User: The target is RNA polymerase-binding protein RbpA, from Actinomycetes.

Target sequence: MSTYGQKKKAWASEWAKLRKEYLSGKLMDVLVLPVNGGTSVRWECPACGETGTPVASEKLALTAGRGHMNIHVTPEDIQALEDMKVRRMPPELLSPFQRRRRDELEAHDQ

Starting minibinder: KLSRRTLIRLYIRKSRAWLRDIREDLRDLINDKEEGYSPEEIAEVLRESLRSFRRWQRRMRRYINA

Modelled complex:
Amino acid sequence: MSTYGQKKKAWASEWAKLRKEYLSGKLMDVLVLPVNGGTSVRWECPACGETGTPVASEKLALTAGRGHMNIHVTPEDIQALEDMKVRRMPPELLSPFQRRRRDELEAHDQ
Amino acid sequence: KLSRRTLIRLYIRKSRAWLRDIREDLRDLINDKEEGYSPEEIAEVLRESLRSFRRWQRRMRRYINA
Repeated sequence: MSTYGQKKKAWASEWAKLRKEYLSGKLMDVLVLPVNGGTSVRWECPACGETGTPVASEKLALTAGRGHMNIHVTPEDIQALEDMKVRRMPPELLSPFQRRRRDELEAHDQ
Repeated sequence: KLSRRTLIRLYIRKSRAWLRDIREDLRDLINDKEEGYSPEEIAEVLRESLRSFRRWQRRMRRYINA
């Protein structure tokens, strides 16, 4: 049987995947477009049109552009993520606050 | 509109998650030996990431206080 610490680490890994899957369904990826005749690239946000500083590689542009996309995550999205977390979390890992929230959510489901 | 207390909790949680993501991204760039990104290239990504973070903080503070 796994220790509490081992269960907590396993859940953290699982949650990282679930969170990423939820956000990828909600947010568009940034575009990476060539500039300066193709010698550099920049990110462009499809949601608001903002662009980044030209950089040498796609990886640099994507790293900065994904940071920008966080601006489009609403407080409501963050709450929805937290609610999904407490619904999916193994019960033995829930804090008292999280347990109360899960009970509230399950009551509303009725 | 969510309650003020809920918004503050979400603001703190998102701030921690976002700063963690920035740290992990920088570590990945630094450890990419094959690309060998220069300190200047890495610094530019960091500056842009922090600019986005600060813009979000200002927006959230405004939203919480409205």

All structures and binding outcomes here are computed predictions, not laboratory measurements.

The first candidate carries D25N and E44H. Binder D25, in helix 1, rests against target T63, while binder E44, in helix 2, touches and hydrogen-bonds to target T53. Does this pair make the binder stickier?

Advisor: No, it is predicted to be about equally sticky. N25 still meets target T63, and H44 keeps the hydrogen bond to target T53 while leaning on V55. Binder E48 loses its packing against target W43. Neither replaced negative charge seems essential. The starting design remains the parent sequence, the one that candidates are built on and compared with.

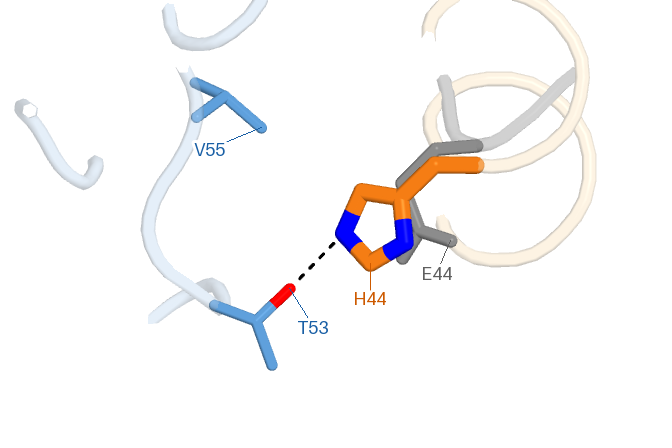
Binder E44H beside target T53 and V55, with the old side chain gray, the new one orange and target residues blue. Here and below, any dashes link polar atoms that lie close in one sampled model; the discussion ignores those that don't recur across predictions.

User: Binder W18, in helix 1, lies against target N70. Does W18V render the binder less effective at binding?

Advisor: No, it is modelled as equally effective, and the parent sequence stays. Valine only grazes target N70, which suggests that the large ring contributes little.

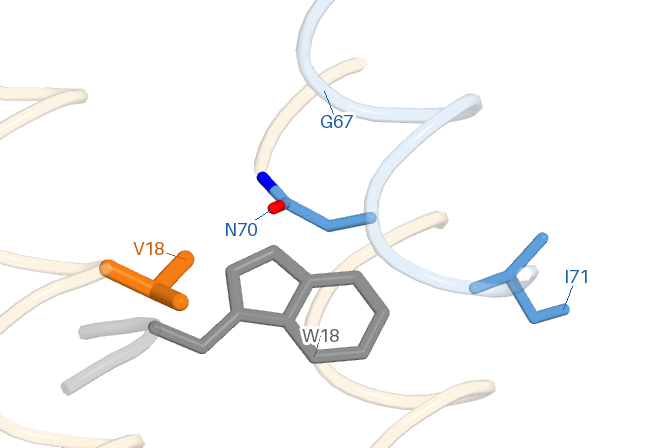
Binder W18V with target G67, N70 and I71.

User: Binder L2, in the opening loop, touches target Q79, and binder R13 grazes target E82. Binder E48, in helix 2, sits against target W43, G52 and A64, hydrogen-bonding to W43 and the T53 backbone. Is combining L2V, R13D and E48L favourable or unfavourable?

Advisor: Strongly unfavourable, in the prediction. L48 retains only target A64, D13 puts a negative charge near target E82, and V2 hardly reaches the target. The salt bridge from binder D28 to target K59 also goes. Lost hydrogen bonds and charge repulsion could both contribute.

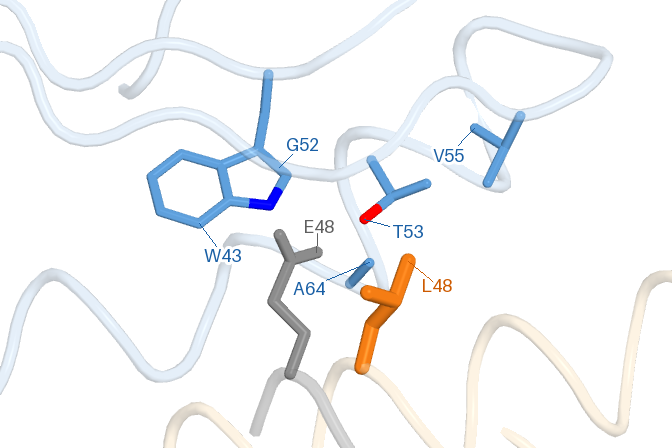
Binder E48L with target W43, G52, T53 and A64.

User: Binder K14 hydrogen-bonds to target N70 but sits near the similarly charged target R19. Binder S52 skims target G67, H68 and I71. Do K14S and S52L make the binder stickier?

Advisor: No, it is predicted to be less sticky. S14 has no lasting contact, while L52 reaches target W43, G65 and H68. Binder E44 loses its hydrogen bond to target T53, and binder R55 leaves target I71. The leucine may disturb how helix 2 sits, or the missing lysine contact may matter.

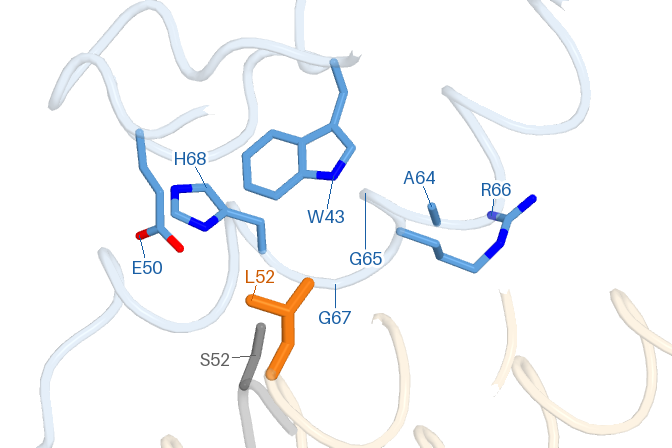
Binder S52L with target W43, G65, G67 and H68.

User: In helix 1, binder T6 has no stable partner, K14 bonds to target N70, and binder L29 lies against target K59 and L60. Do T6F, K14T and L29Y render the binder less effective?

Advisor: Yes, it is expected to be far less effective. The binder cannot be placed reliably on the target, so contacts cannot show which substitution is responsible.

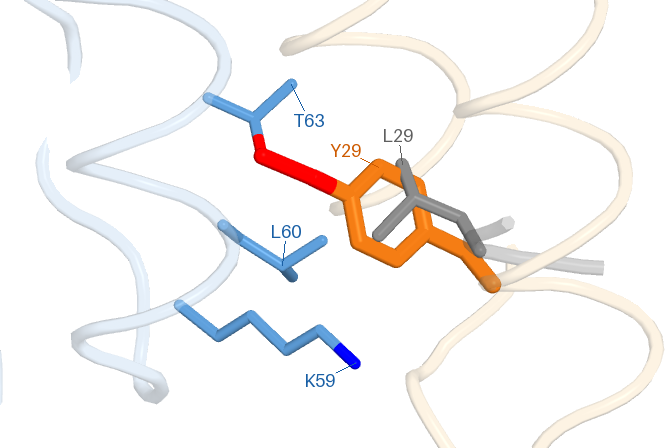
Binder L29Y with target K59, L60 and T63.

User: Binder L2 and D25 touch target Q79 and T63, respectively. Binder Y37, in the loop between the helices, hydrogen-bonds to target S57 and covers K59 and L60. How do L2M, D25F and Y37L affect binding?

Advisor: Very unfavourably, as modelled. No dependable bound arrangement emerges, leaving the cause unresolved.

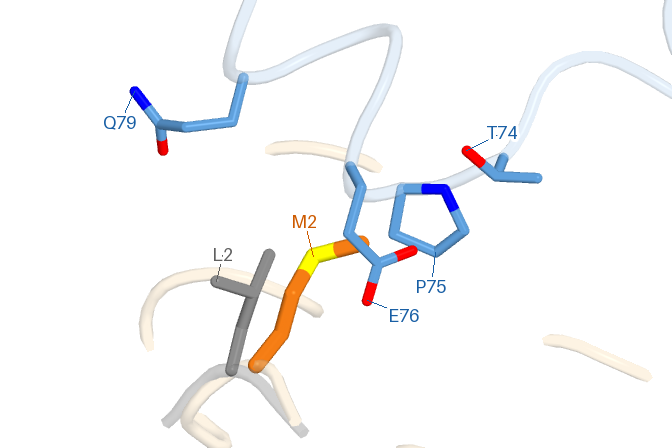
Binder L2M, overlaid on the parent's pose, with target P75, E76 and Q79.

User: Binder L2 and W18 meet target Q79 and N70, respectively, while binder E48 bonds to target W43 and T53. Do L2N, W18H and E48M make the binder stickier?

Advisor: No, it is predicted to be much less sticky, and its position on the target is uncertain. Methionine cannot reproduce glutamate's hydrogen bonding, which is a plausible cause, though the other substitutions may share the blame.

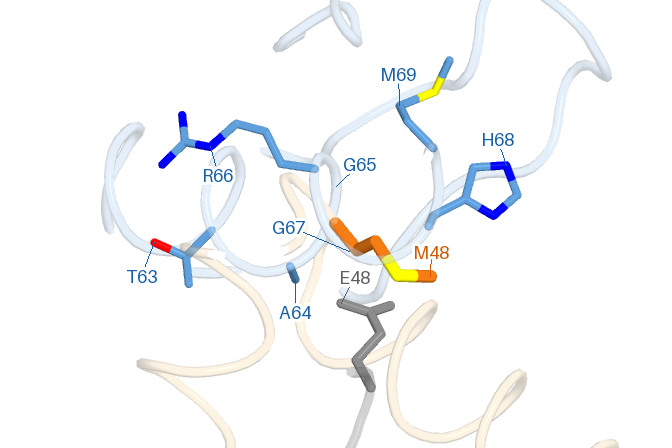
Binder E48M, overlaid on the parent's pose, with target A64, G67 and H68.

User: Binder L29 contacts target K59 and L60. Does L29V alone render the binder less effective?

Advisor: Yes, computed binding is weaker. V29 keeps target L60 but loses K59, and binder E48 no longer nestles against target W43. Valine is probably too short to span both L60 and the hydrocarbon part of K59 on the target.

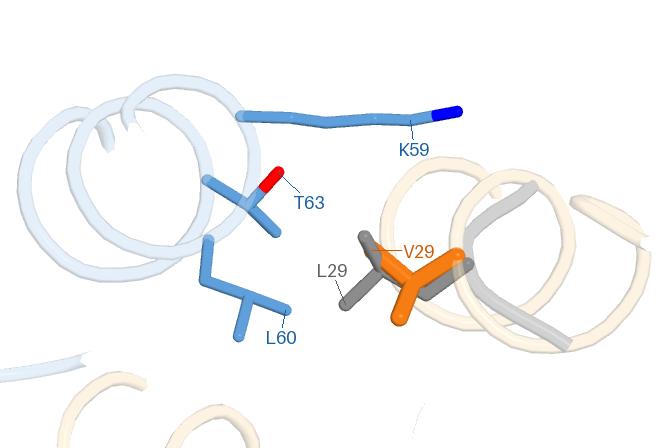
Binder L29V with target K59, L60 and T63, the old binder overlaid on the new pose.

User: Binder L2 rests against target Q79. Is L2F favourable or unfavourable for binding?

Advisor: Favourable, by prediction. F2 spreads across target P75, E76 and Q79, so the broad ring likely covers this helical surface better. Binder D21 gains a salt bridge to target R19, although binder Y37 and R59 lose hydrogen bonds and binder Y63 leaves target P75. L2F joins the parent sequence.

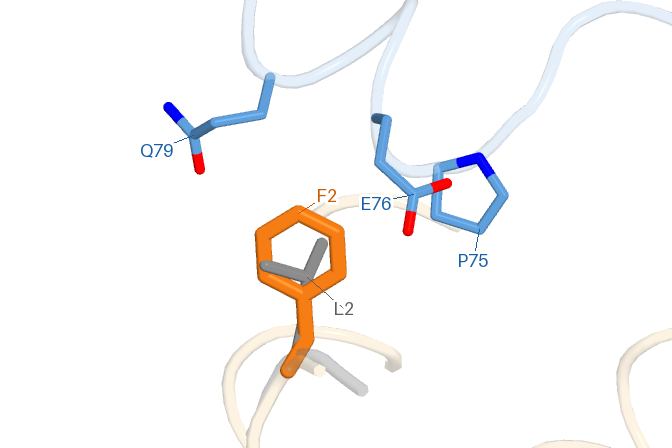
Binder L2F with target P75, E76 and Q79.

User: Binder E48 fits against target W43, G52 and A64, with hydrogen bonds to W43 and the T53 backbone. Does E48I make the new parent stickier?

Advisor: No, it is modelled as far less sticky, with no trustworthy placement. Here the loss belongs to one substitution. Isoleucine's branched, nonpolar side chain cannot accept hydrogen bonds, which this site probably requires.

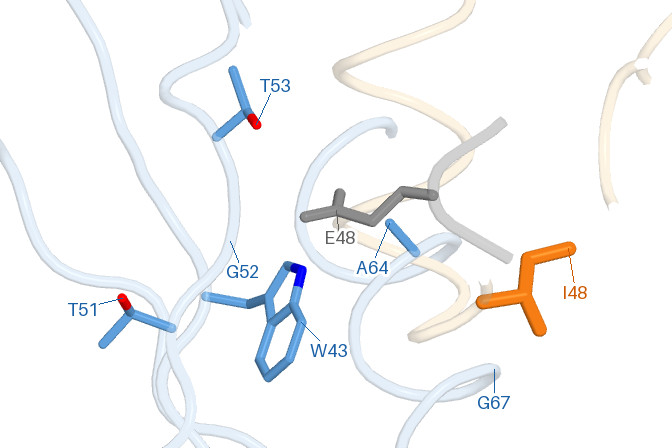
Binder E48I, overlaid on the parent's pose, with target W43, G52, T53 and A64.

User: Binder D21 pairs with target R19, binder E41 touches target L60, and binder E48 bonds to target W43 and T53. Do D21R, E41M and E48Y render the binder less effective?

Advisor: Yes, predicted binding is much weaker. R21 gives up the salt bridge and approaches the positive target R66. M41 meets target A56 and L60. Y48 keeps the bond to the target T53 backbone but loses the one to W43, and binder F2 shifts from target P75 and E76 toward E82 and D83. Both the charge reversal and the bulky tyrosine are plausible causes.

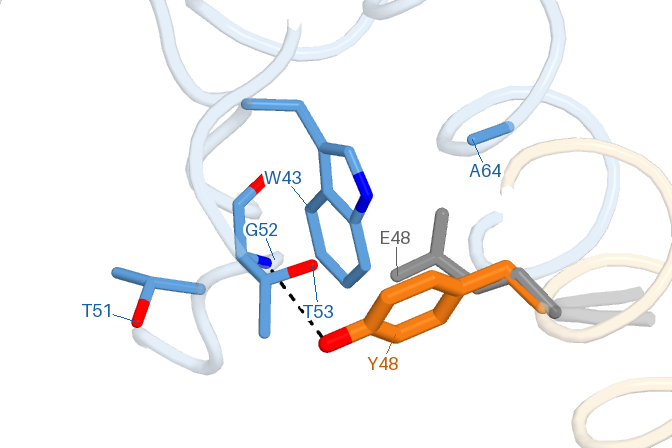
Binder E48Y with target W43, G52, T53 and A64.

User: Binder F2 covers target P75, E76 and Q79, and binder L10, in helix 1, touches target P75, I78 and Q79. Do F2I and L10F make the binder stickier?

Advisor: No, about equally sticky is the prediction. I2 keeps target P75 and E76, while F10 keeps only target I78. New contacts may compensate, including a backbone hydrogen bond from binder S3 to target Q79 and packing of binder R5 against target F97. The parent sequence is unchanged.

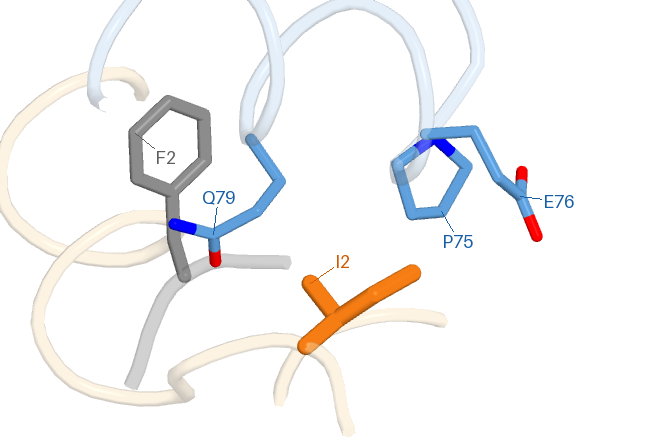
Binder F2I with target P75, E76 and Q79, the old binder overlaid on the new pose.

User: Binder L10 sits among target P75, I78 and Q79, and binder E41 against target L60. Are L10N and E41V together favourable or unfavourable?

Advisor: Unfavourable, as computed. N10 touches target I78 and hydrogen-bonds to Q79 but loses P75, while V41 still meets target L60. Reduced hydrophobic packing at position 10 is a likely explanation, though the pair does not isolate it.

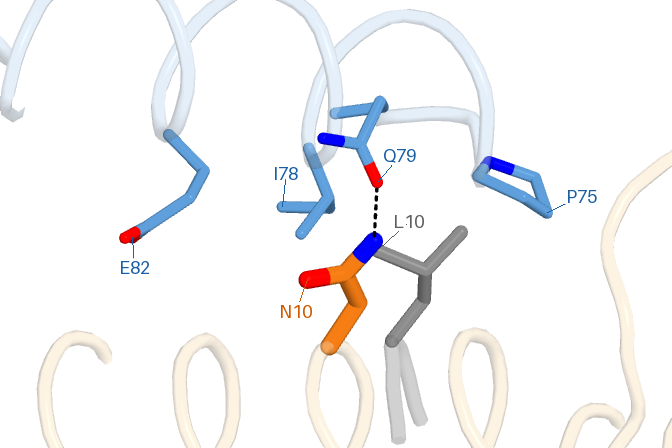
Binder L10N with target P75, I78 and Q79.

User: Binder R13 now forms a salt bridge with target E82, binder W18 lies on target N70 and I71, and binder S49 brushes target A64. Do R13L, W18Q and S49N render the binder less effective?

Advisor: No, it is predicted to be more effective. L13 rests against target E82, Q18 against target N70, and N49 lightly touches target T63, A64 and G67. Binder R9 gains target F97, binder Y37 regains its bond to target S57, and binder W56 bonds to the target V73 backbone. The substituted residues' own contacts do not explain the gain, which may reflect better overall seating. All three enter the parent sequence.

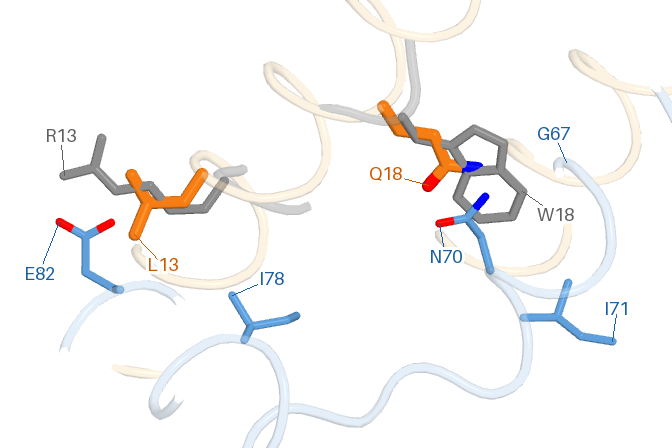
Binder W18Q and R13L with target N70, I71, I78 and E82.

User: Binder E41, early in helix 2, leans on target L60. Is E41Q favourable or unfavourable?

Advisor: Neither; it looks neutral in the prediction and is not kept. Q41 holds the same contact, and binder R59 picks up target I71. The charge at position 41 appears to matter little.

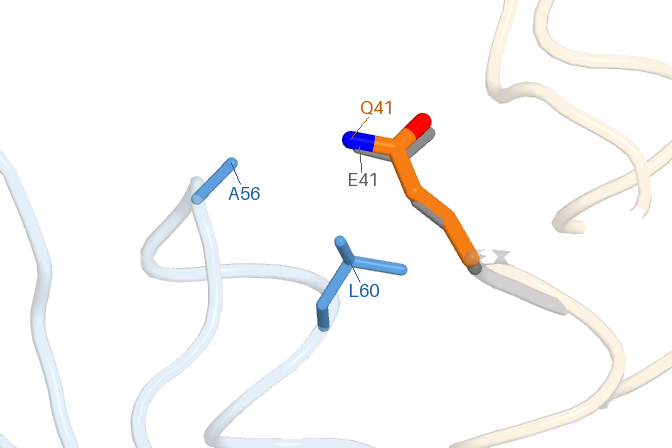
Binder E41Q with target A56 and L60.

User: Binder F2 covers target P75, E76 and Q79. Binder K14 bonds to target N70 and touches V73 and I78, and binder Y63 meets target P75. Do F2R, K14Q and Y63K make the binder stickier?

Advisor: No, it is expected to be about as sticky, so the parent sequence stands. R2 forms a salt bridge with target E76, Q14 keeps only target I78, and K63 still reaches target P75. The new charge pair may offset the lost ring packing.

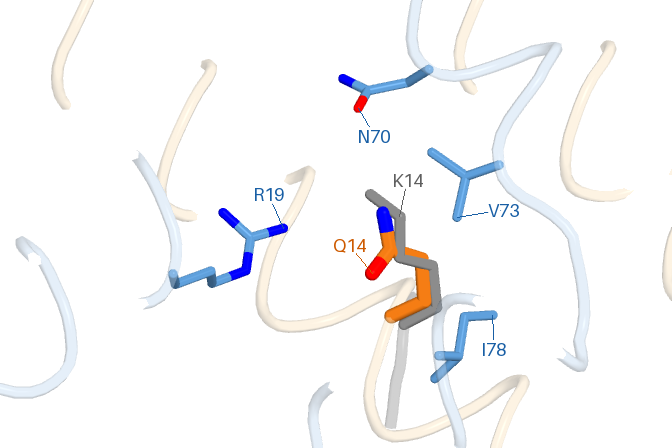
Binder K14Q with target R19, N70, V73 and I78.

User: Binder K14 contacts target N70, V73 and I78, while binder Y37 bonds to target S57 and lies over K59 and L60. Do K14E and Y37F render the binder less effective?

Advisor: No, it is modelled as more effective. E14 forms a salt bridge with target R19 while keeping V73 and I78. F37 lacks the hydroxyl but sits against target S57, K59 and L60. Binder Q18 gains a hydrogen bond to the target N70 backbone, and binder D25 pairs with target K20. Matching the target's positive patch probably helps, although neither substitution appears alone. Both join the parent sequence.

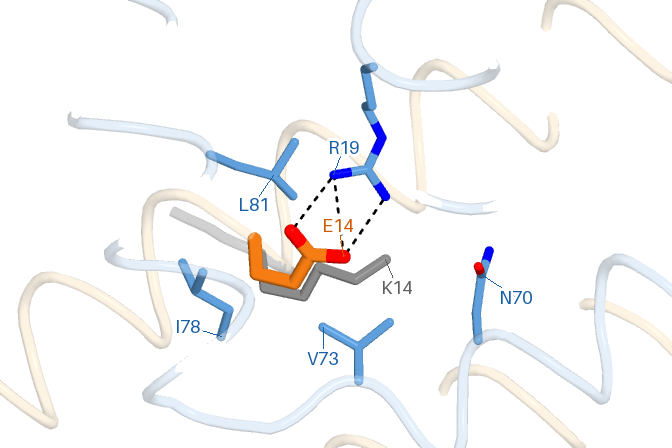
Binder K14E with target R19, N70, V73 and I78.

User: Binder L13 touches target E82, and binder L29 spans target K59 and L60. Are L13P and L29I favourable or unfavourable?

Advisor: Unfavourable, by prediction. P13 makes no persistent contact, and I29 trades target L60 for T63 while keeping K59. Binder L10 loses target P75, and binder D25 loses target K20, which pairs with binder D21 and E24 instead. Proline may distort helix 1, and isoleucine may fit less well than leucine.

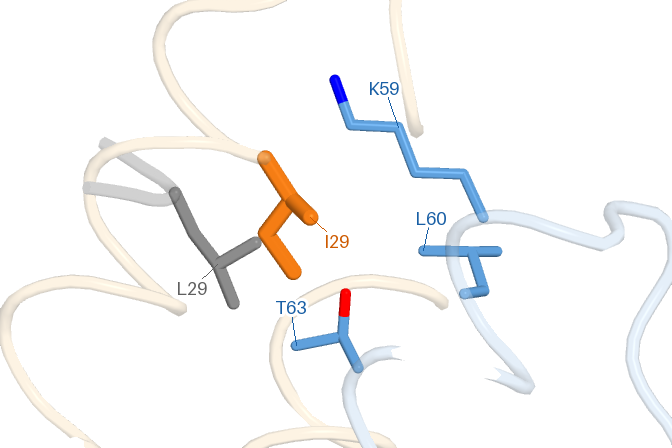
Binder L29I with target K59, L60 and T63.

User: Binder F2 lies across target P75, E76 and Q79, while binder E14 and D28 form salt bridges with target R19 and K59, respectively. Do F2L, E14I and D28H make the binder stickier?

Advisor: No, it is predicted to be far less sticky. L2 moves to target Q79 and E82, I14 touches only target I78, and H28 finds no stable partner. Binder L7 and L10 both leave target P75. The lost salt bridges and looser packing probably add together.

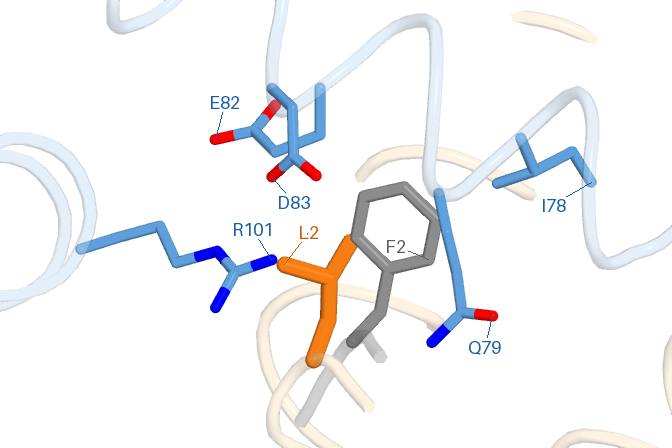
Binder F2L with target I78, Q79 and E82, the old binder overlaid on the new pose.

User: Which design comes out best overall?

Advisor: The one carrying L2F, R13L, K14E, W18Q, Y37F and S49N. Its predicted binding is far better than that of the starting design, and its interface is modelled with confidence.

Best sequence: KFSRRTLIRLYILESRAQLRDIREDLRDLINDKEEGFSPEEIAEVLRENLRSFRRWQRRMRRYINA

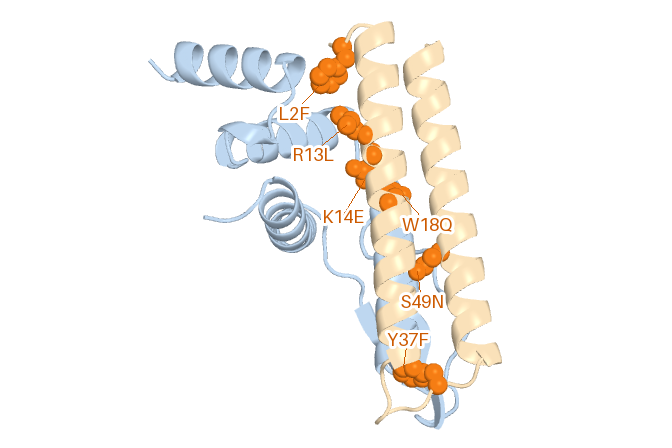
The whole final complex, with the target pale blue, the binder pale orange and side chains that differ from the start as orange spheres.

User: What does this target want from a binder?

Advisor: The predictions favour glutamate at binder position 48, hydrogen-bonded to target W43, and leucine at 29, spanning target K59 and L60. Binder F37 and V45 add packing around target L60. They also favour hydrophobic cover for the target helix from P75 to Q79, supplied by binder F2, L7, L10 and M60, with phenylalanine preferred over leucine at position 2. Binder R55, W56 and R59 surround target I71, though no candidate tests them.

Acidic side chains suit the target's positive patches in the modelled complex: binder E14 and D21 pair with target R19, binder D25 with target K20, and binder D28 and D32 with target K59. Binder positions 18, 41 and 44 tolerate some change.

The predictions argue most clearly against a hydrophobic replacement for binder E48 and against shortening L29. With less certainty, because these changes come in combinations, they also disfavour removing the acidic salt bridges, placing like charges together, making position 10 polar, adding bulk at 52 and putting proline in helix 1.